The starting design is a 94-residue, largely helical minibinder set against a bacterial peptidase C39 domain-containing protein.

Target sequence: MKAVIQEEDSGCGIAAVAALAGVSYGEAKRRANALGIYAQDPGLWSDTGYVCRLLEEYGLHASPQEQPFQDWAALPDRALLAIKWHRENGTPFWHWVVFVRDGGDAYVLDSKKALKQHCRRDFCRIKPKWFIPVRSG

Starting design: QQQREQDREYERYRRLFEDFARRYGLGDESDNIDDRSTYRYLRSEGLSFSDPAAIIAFLDRLIAAAESGSEEYDPNLFDLVDLLILLAFFRELQ

Co-folded model of the target and the binder:
């Protein structure tokens, strides 16, 4: 699966859906806009529901109920991960990334623009708080 | 007014950290540090970037908690490598 690079600071969820759907960031952003989801909205840093709604537009299914991360081996073959989870004045914030397992190969797609490598295998440096399974069809 | 001052402080921090990472060749090692999330978190803890000594003391406490296995340390935002990089950065600013 190919990583998609976010173009807005709040765009990581849109980029994650784009990667899962196999579309460009611009296409996913245009589809999100039609749903009232805007990449510049800082509220996206604290919201799970919008990624599930956007996934449905591409025939992908995810419940907004986040599941606690336990270990990498227990993850489904496709999942959204909440990383860099923290609180600011009682409000939680996180970064969305995509976990992929294809046969014996597993990796994380990270849309953060500043990264030199958007396909990450440094699992010991990635600290997911929650995951959401993603299913097709 | 206060939001505009925080935006200017963040932009200064971001540029200084990017220059620091470049000068020390911290490509992969610094990739986990989210400049905006880092800035916002430290500010929410009452820390000012005009006082690097206070930030250094805070980072030292987090490193000690991480090394002791204390549950007071939650590694979701910063792992130990992130904390050591940030510590080195703020020591240089001091």
């Amino acid at each position: 699966m190919k990583a998609v690079i976010q173009e807005e600071d709040s765009g990581c969820g849109i980029a994650a859906v784009a990667a899962l759907a196999g579309v460009s960031y611009g296409e996913a952003k245009r589809r999100a806009n039609a749903l009232g989801i805007y990449a510049q909205d800082p509220g996206l840093w604290s919201d799970t529901g919008y990624v599930c709604r956007l996934l449905e537009e591409y025939g992908l299914h995810a419940s907004p109920q986040e599941q606690p991360f336990q270990d990498w081996a227990a993850l489904p073959d496709r999942a959204l991960l909440a990383i860099k989870w923290h609180r600011e004045n009682g409000t939680p914030f996180w970064h969305w990334v995509v976990f992929v397992r294809d046969g014996g190969d597993a990796y994380v797609l990270d849309s953060k623009k500043a990264l030199k490598q958007h396909c990450r295998r440094d699992f010991c440096r990635i600290k997911p708080k929650w995951f959401i399974p993603v299913r097709s069809g | 007014q206060q939001q505009r001052e925080q935006d200017r402080e963040y932009e200064r921090y971001r540029r200084l950290f990017e220059d620091f990472a470049r000068r020390y060749g911290l490509g992969d090692e610094s990739d986990n540090i989210d400049d905006r999330s880092t800035y916002r978190y430290l500010r929410s803890e009452g820390l000012s970037f005009s006082d690097p000594a206070a930030i250094i003391a805070f980072l030292d406490r987090l490193i000690a908690a991480a090394e002791s296995g204390s549950e007071e340390y939650d590694p979701n935002l910063f792992d130990l490598v992130d904390l050591l990089i940030l510590l080195a950065f703020f020591r240089e600013l001091q």

The binder's second helix reaches target Lys84, Lys112 and Leu115, while its third lies across Trp45, His86, Glu88 and Phe93. A later loop pairs backbone to backbone with target Lys84, and binder Asp79 and Asp82 form salt bridges with target Arg125. All structures and binding outcomes here come from computation, not measurement.

Each step alters the working design, meaning the best so far. Substitutions are always in the binder.

Q: Binder Asp79 rests against target Arg125 and pairs with its charge. What does D79S do?

A: Computed binding goes down sharply, and the variant cannot be placed reliably on the target. Serine is shorter and neutral, so it probably makes a poor partner for the arginine. Asp79 stays.

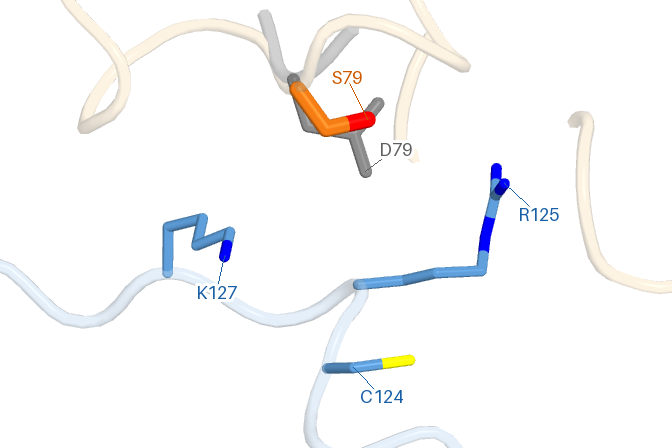
D79S beside target Cys124, Arg125 and Lys127, with the old side chain gray, the new one orange and target residues blue. Only one of the repeated predictions is pictured each time, with dashes for its possible hydrogen bonds; the description keeps to bonds found in a majority of the models.

Q: Binder Asn32 hydrogen-bonds through its backbone to target Lys84. How does N32L fare?

A: The modelled interface improves, and Leu32 enters the working design. It keeps the backbone bond and leans on target Arg125, which also gains a salt bridge from binder Glu29. This extra engagement of the arginine may explain the gain.

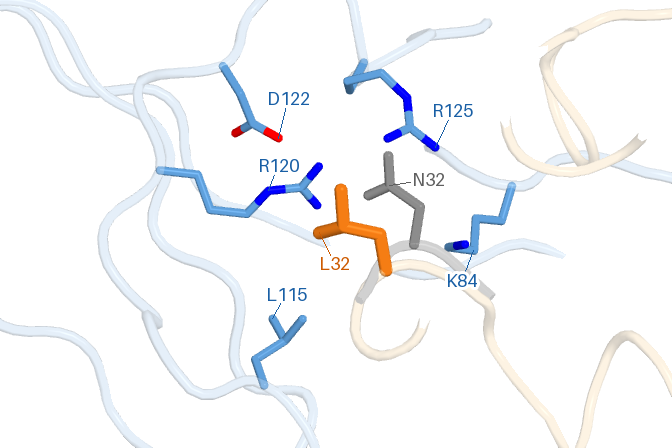
N32L among target Lys84, Leu115, Arg120 and Arg125.

Q: Binder Asp34, in a loop, lies against target Lys84. What follows from D34P?

A: The variant is a far poorer predicted binder, with no dependable placement, and is dropped. Proline restricts the backbone and removes a negative charge near the lysine, either of which could be responsible.

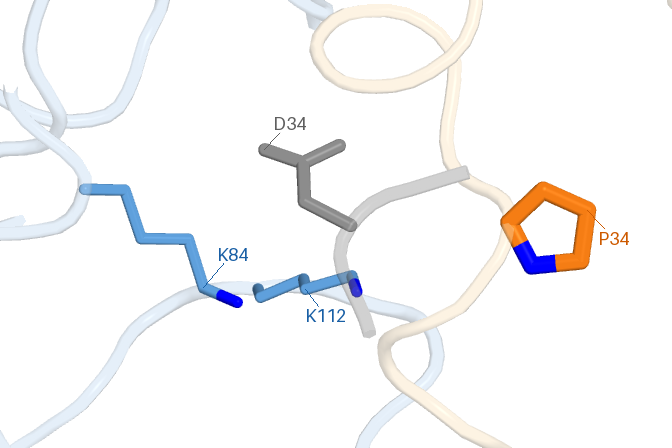
D34P laid onto the earlier design's pose, near target Lys84 and Lys112.

Q: E29L replaces the second-helix glutamate that forms a salt bridge with target Arg125. What happens?

A: The modelled interaction gets much stronger, and Leu29 is kept. It lies against target Arg125, while binder Asp28 and Ser30 pick up contacts along target Leu115 and Lys116. Binder Asp79 loses its salt bridge in this model. Leucine may suit the arginine's hydrocarbon stem and let the helix settle more favorably.

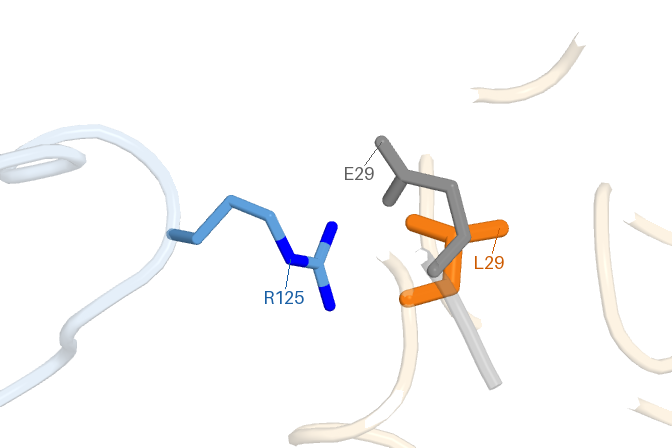
E29L next to target Arg125.

Q: What about Y10I, S30F, D31Q and N76L together? Binder Tyr10 grazes target Ala114, and binder Ser30 meets target Leu115 and Lys116. Binder Asp31 pairs with target Arg120 and Arg125, while binder Asn76 touches target Trp85 and Lys129 and bonds to nearby backbone.

A: The modelled interface deteriorates badly, leaving no trustworthy arrangement, and all four are discarded. Lost salt bridges and hydrogen bonds are plausible causes, but no single substitution can be blamed.

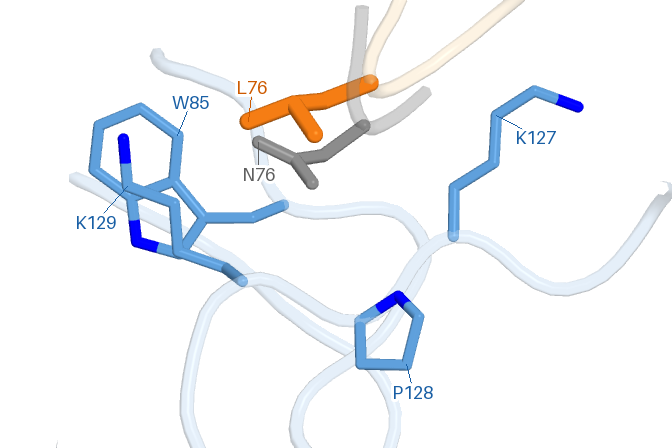
N76L with target Trp85, Lys127, Pro128 and Lys129.

Q: How does the combination G27E, L32N, S37M and L62Q do? Binder Gly27 and Leu62 have no steady partners. Binder Leu32 now only brushes target Lys84 and Arg125, and binder Ser37 just reaches that lysine.

A: Computed binding goes up, and all four join the working design. The binder shifts, and its Met37 nestles among target Trp45, His86, Trp94 and His95. Binder Asn32 hydrogen-bonds to target Lys84, Arg120 and the Arg125 backbone. Binder Glu27 meets target Lys116, while binder Gln62 makes no lasting contact. Flexible, sulfur-bearing methionine generally suits aromatic rings, though this step alone cannot assign credit.

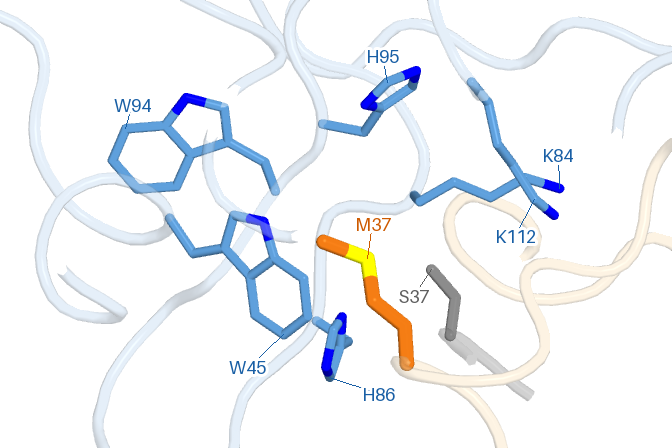
S37M among target Trp45, Lys84, His86, Trp94 and His95.

Q: Binder Met37 now sits in that cluster of target tryptophans and histidines. What does reversing it alone, with M37S, show?

A: The modelled interaction gets much weaker, so Met37 stays. Serine hydrogen-bonds to target Lys84 but gives up the ring contacts, and binder Asn32 loses its bonds to target Arg120 and Arg125. This isolates methionine as important in the working design, probably because it fills the aromatic pocket.

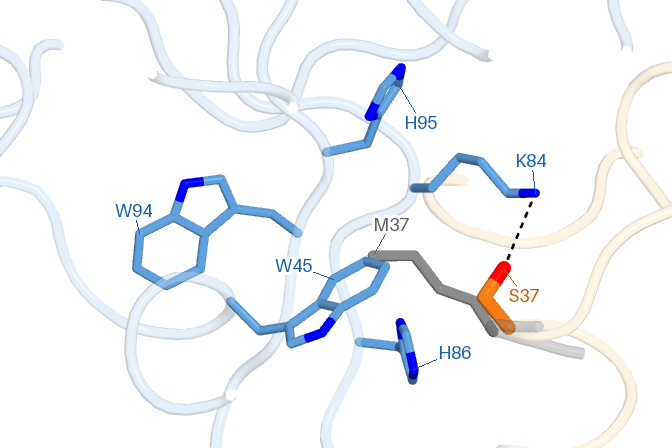
M37S with target Trp45, Lys84, His86, Trp94 and His95.

Q: Binder Tyr41, on the third helix, rests on target His86. Does removing its hydroxyl with Y41F matter?

A: Computed binding is about the same, and Tyr41 is retained. Phenylalanine meets the same histidine, suggesting that the ring supplies the contact and the hydroxyl adds little.

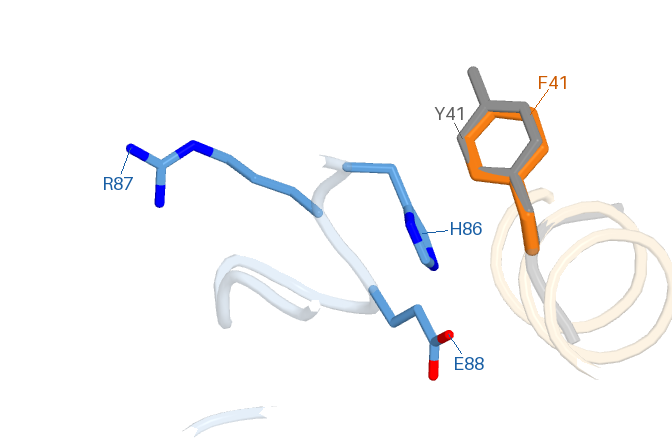
Y41F beside target His86, Arg87 and Glu88.

Q: Binder Asn76 pairs backbones with target Lys84, touches Trp85 and Lys129, and bonds to the Lys127 backbone. What comes of N76Y?

A: The two designs are about level by the score, so Asn76 remains. Tyrosine preserves the backbone pairing and spreads over target Trp85, Lys127, Pro128 and Lys129. The added surface may offset the lost hydrogen bond.

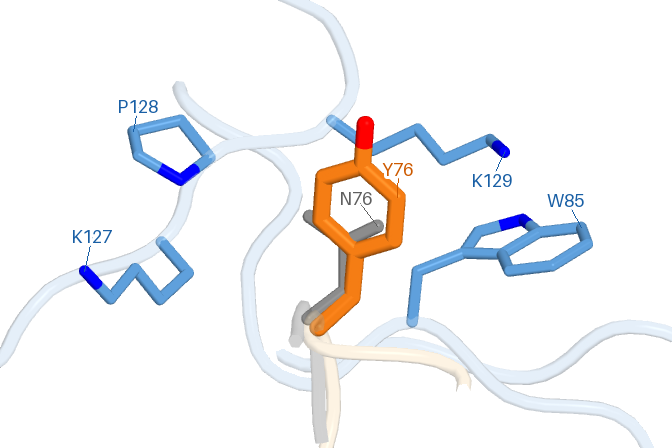
N76Y against target Trp85, Lys127, Pro128 and Lys129.

Q: Binder Met37 contacts target Trp45, His86, Trp94 and His95. What if M37W puts a large ring there?

A: The result is far inferior by the score and is set aside. Tryptophan touches target Trp45, His86 and Phe93 but misses Trp94 and His95. It seems too bulky or rigid to sit where methionine does.

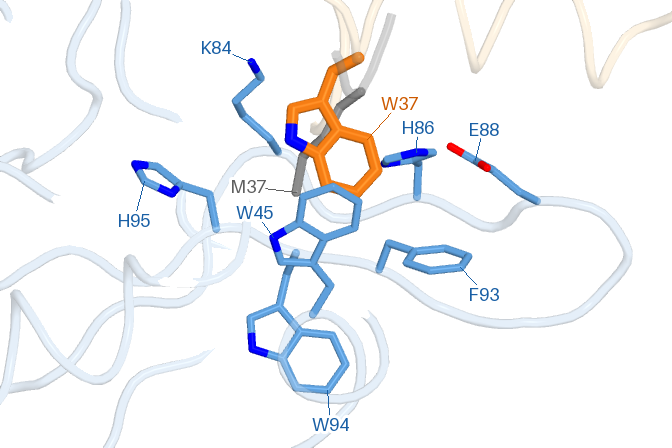
M37W amid target Trp45, His86, Phe93, Trp94 and His95.

Q: What do N32Y, M37S, E45R and L77M do jointly? Binder Asn32 bonds to target Lys84, Arg120 and Arg125. In the binder, Met37 occupies the pocket, Glu45 has no steady partner, and Leu77 lies against target Lys84 and His86.

A: Computed binding falls steeply, and none is kept. Binder Tyr32 lies against target Leu115 and Arg120, binder Arg45 bonds to the target Arg87 backbone, and binder Met77 keeps leucine's partners. Binder Ser37 leaves the pocket for target Lys84 and Lys112. Since M37S is costly alone, it could account for the fall, leaving the other effects unresolved.

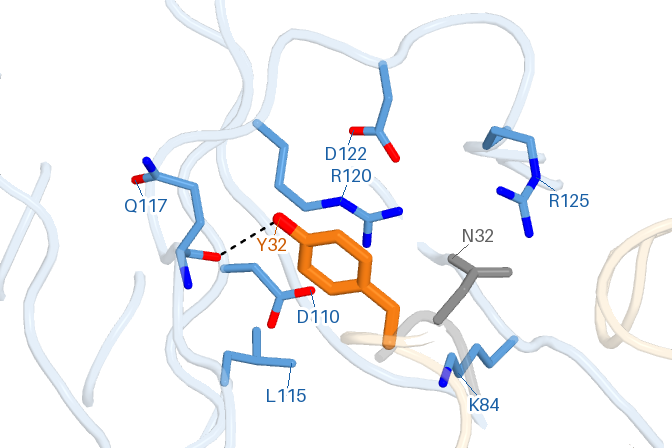
N32Y near target Lys84, Leu115, Gln117, Arg120 and Arg125.

Q: Binder Asp35, on the third helix, makes no lasting contact with the target. How does D35F turn out?

A: The modelled interaction is essentially unchanged, and the working design keeps Asp35. Phenylalanine finds no steady partner either, which probably explains why so different a side chain is tolerated.

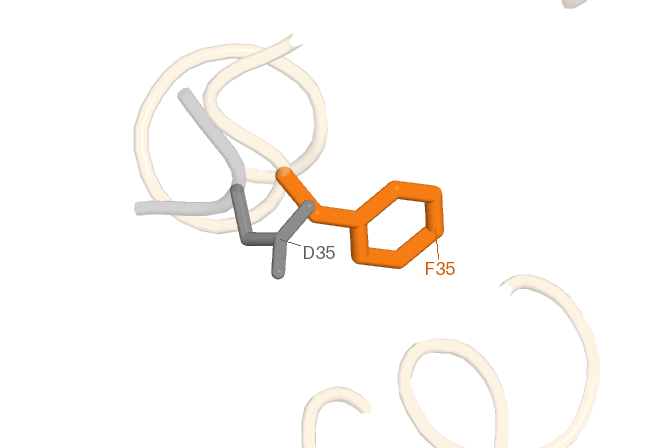
D35F, with no target residue close enough to be drawn.

Q: Binder Asn32 ties into target Lys84, Arg120 and Arg125 through hydrogen bonds. What is the effect of N32I?

A: The modelled interface deteriorates greatly, so Asn32 stays. Isoleucine only skims target Arg125, and binder Leu29 and Asp31 lose hydrogen bonds too. Leucine helps here in an earlier design, so nonpolar character alone is an unlikely explanation. Isoleucine's branching close to the backbone may fit poorly, or the shifted binder may depend more on asparagine's bonds.

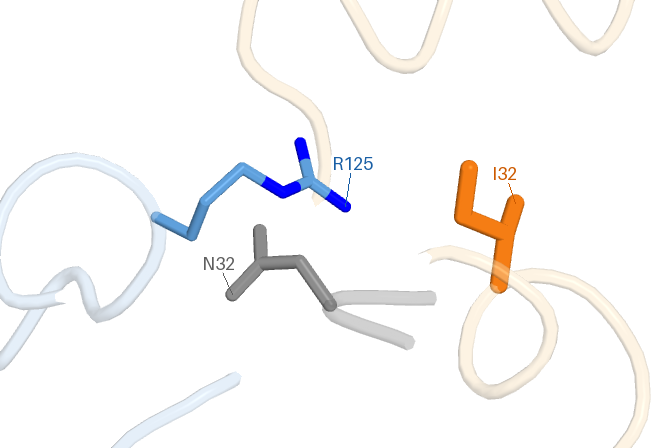
N32I near target Arg125, with the old binder laid onto the new pose.

Q: Binder Leu77 reaches from its loop to target Lys84 and His86. Where does L77Q lead?

A: It gives a much poorer predicted binder and is not adopted. Glutamine bonds to the backbone of target Lys84 and Trp85 but loses His86, and binder Met37 slips from target His95. The new hydrogen bonds apparently cannot replace nonpolar contact beside the pocket.

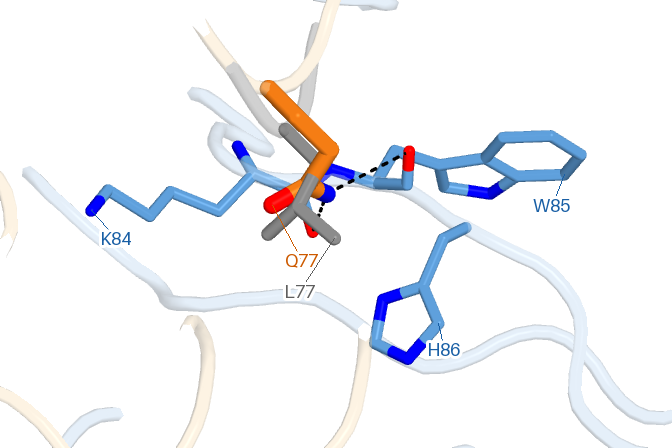
L77Q alongside target Lys84, Trp85 and His86.

Q: Binder Asp82, on the fifth helix, forms salt bridges with target Lys84 and Arg125. What does D82F bring?

A: The modelled interaction becomes far weaker, and Asp82 is retained. Phenylalanine makes only glancing contact with target Arg125, while binder Asp31 and Asn32 lose hydrogen bonds. A site between positive side chains probably calls for a negative charge.

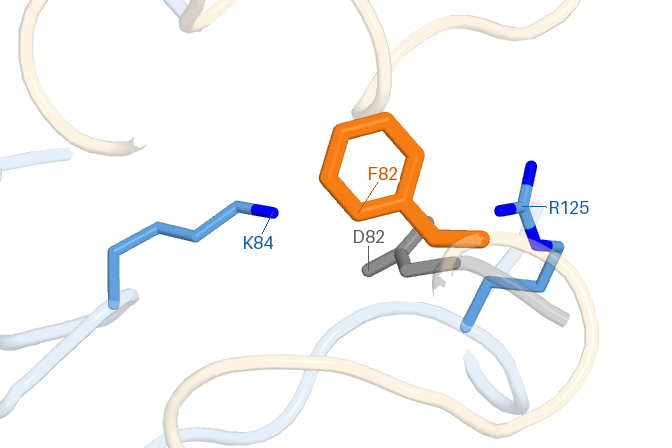
D82F with target Lys84 and Arg125.

Q: In the working design, binder Asp79 again forms a salt bridge with target Arg125. How does D79Q compare?

A: Computed binding goes down, so Asp79 stays. Glutamine hydrogen-bonds to target Arg125 and the Cys124 backbone and touches Lys127, but the salt bridge disappears, along with bonds from binder Asp31 and Asn32. As with serine, a neutral side chain seems an inadequate replacement.

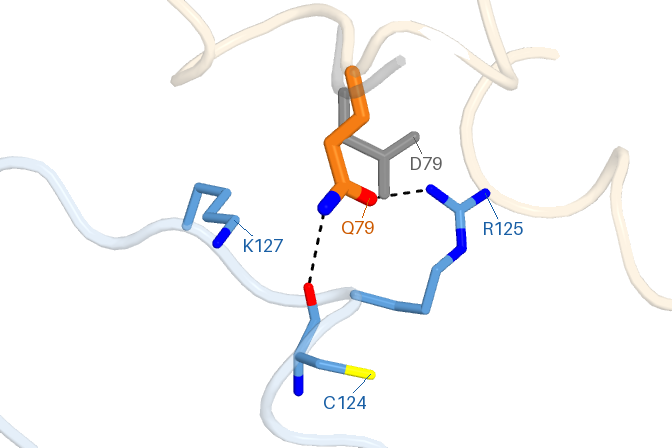
D79Q beside target Cys124, Arg125 and Lys127.

Q: M37Y offers tyrosine to methionine's partners, target Trp45, His86, Trp94 and His95. What is the result?

A: The variant is far inferior by the score, and Met37 remains. Tyrosine keeps all those partners, adds target Lys84 and hydrogen-bonds to His95, so its own contacts do not explain the result. Binder Asn32 does lose hold of target Arg120 and Arg125, hinting that fitting the ring disturbs the interface elsewhere.

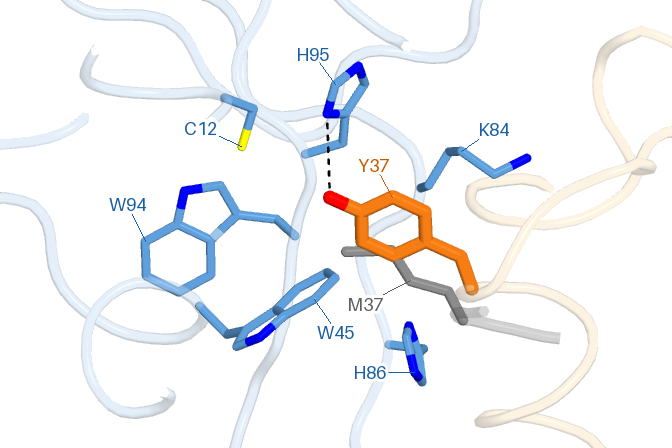
M37Y among target Trp45, Lys84, His86, Trp94 and His95.

Q: What happens with E27P, D28H, I33Q and V81E? Binder Glu27 touches target Lys116, and binder Asp28 forms a salt bridge with it. Binder Ile33 has no steady target contact, while binder Val81 rests on target Arg125.

A: Computed binding drops heavily, no reliable placement emerges, and the set is rejected. Proline in a helix, a lost salt bridge or crowding of negative charges could each contribute, but their effects cannot be separated.

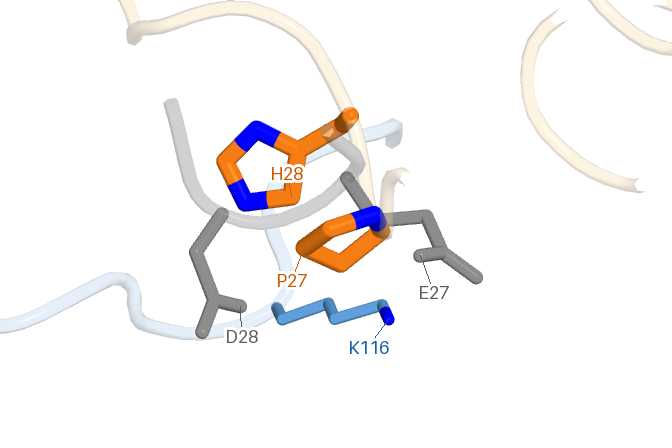
E27P and D28H near target Lys116.

The best design overall carries G27E, E29L, S37M and L62Q, with position 32 back at its original asparagine. It is a far better predicted binder than the start, and its interface is modelled with confidence.

Final design: QQQREQDREYERYRRLFEDFARRYGLEDLSDNIDDRMTYRYLRSEGLSFSDPAAIIAFLDRQIAAAESGSEEYDPNLFDLVDLLILLAFFRELQ

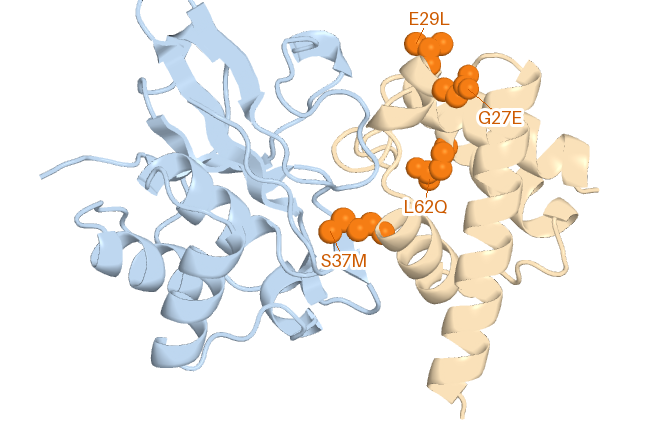
The whole final complex, with the target pale blue, the binder pale orange and side chains that differ from the start as orange spheres.

The predictions favor a flexible, nonpolar side chain in the target pocket of Trp45, His86, Trp94 and His95. Methionine at binder position 37 far outperforms serine, tryptophan and tyrosine. Next to it, target His86 is well served by binder Leu77 and by either tyrosine or phenylalanine at position 41.

Around the target's positive Lys84, Arg120 and Arg125, the predictions favor aspartates at binder positions 79 and 82 and, in the final arrangement, a hydrogen-bonding asparagine at 32. Charge matching has limits, since leucine beats glutamate at 29. Binder position 76 keeps its backbone pairing with either asparagine or tyrosine, and position 35 tolerates phenylalanine.

The models argue against proline at binder position 34, isoleucine at 32, glutamine at 77, neutral replacements at 79 or 82, and small or ring-bearing residues at 37. Several unfavorable variants gain contacts locally while the second helix loses hydrogen bonds, so each substitution is best judged across the whole modelled interface.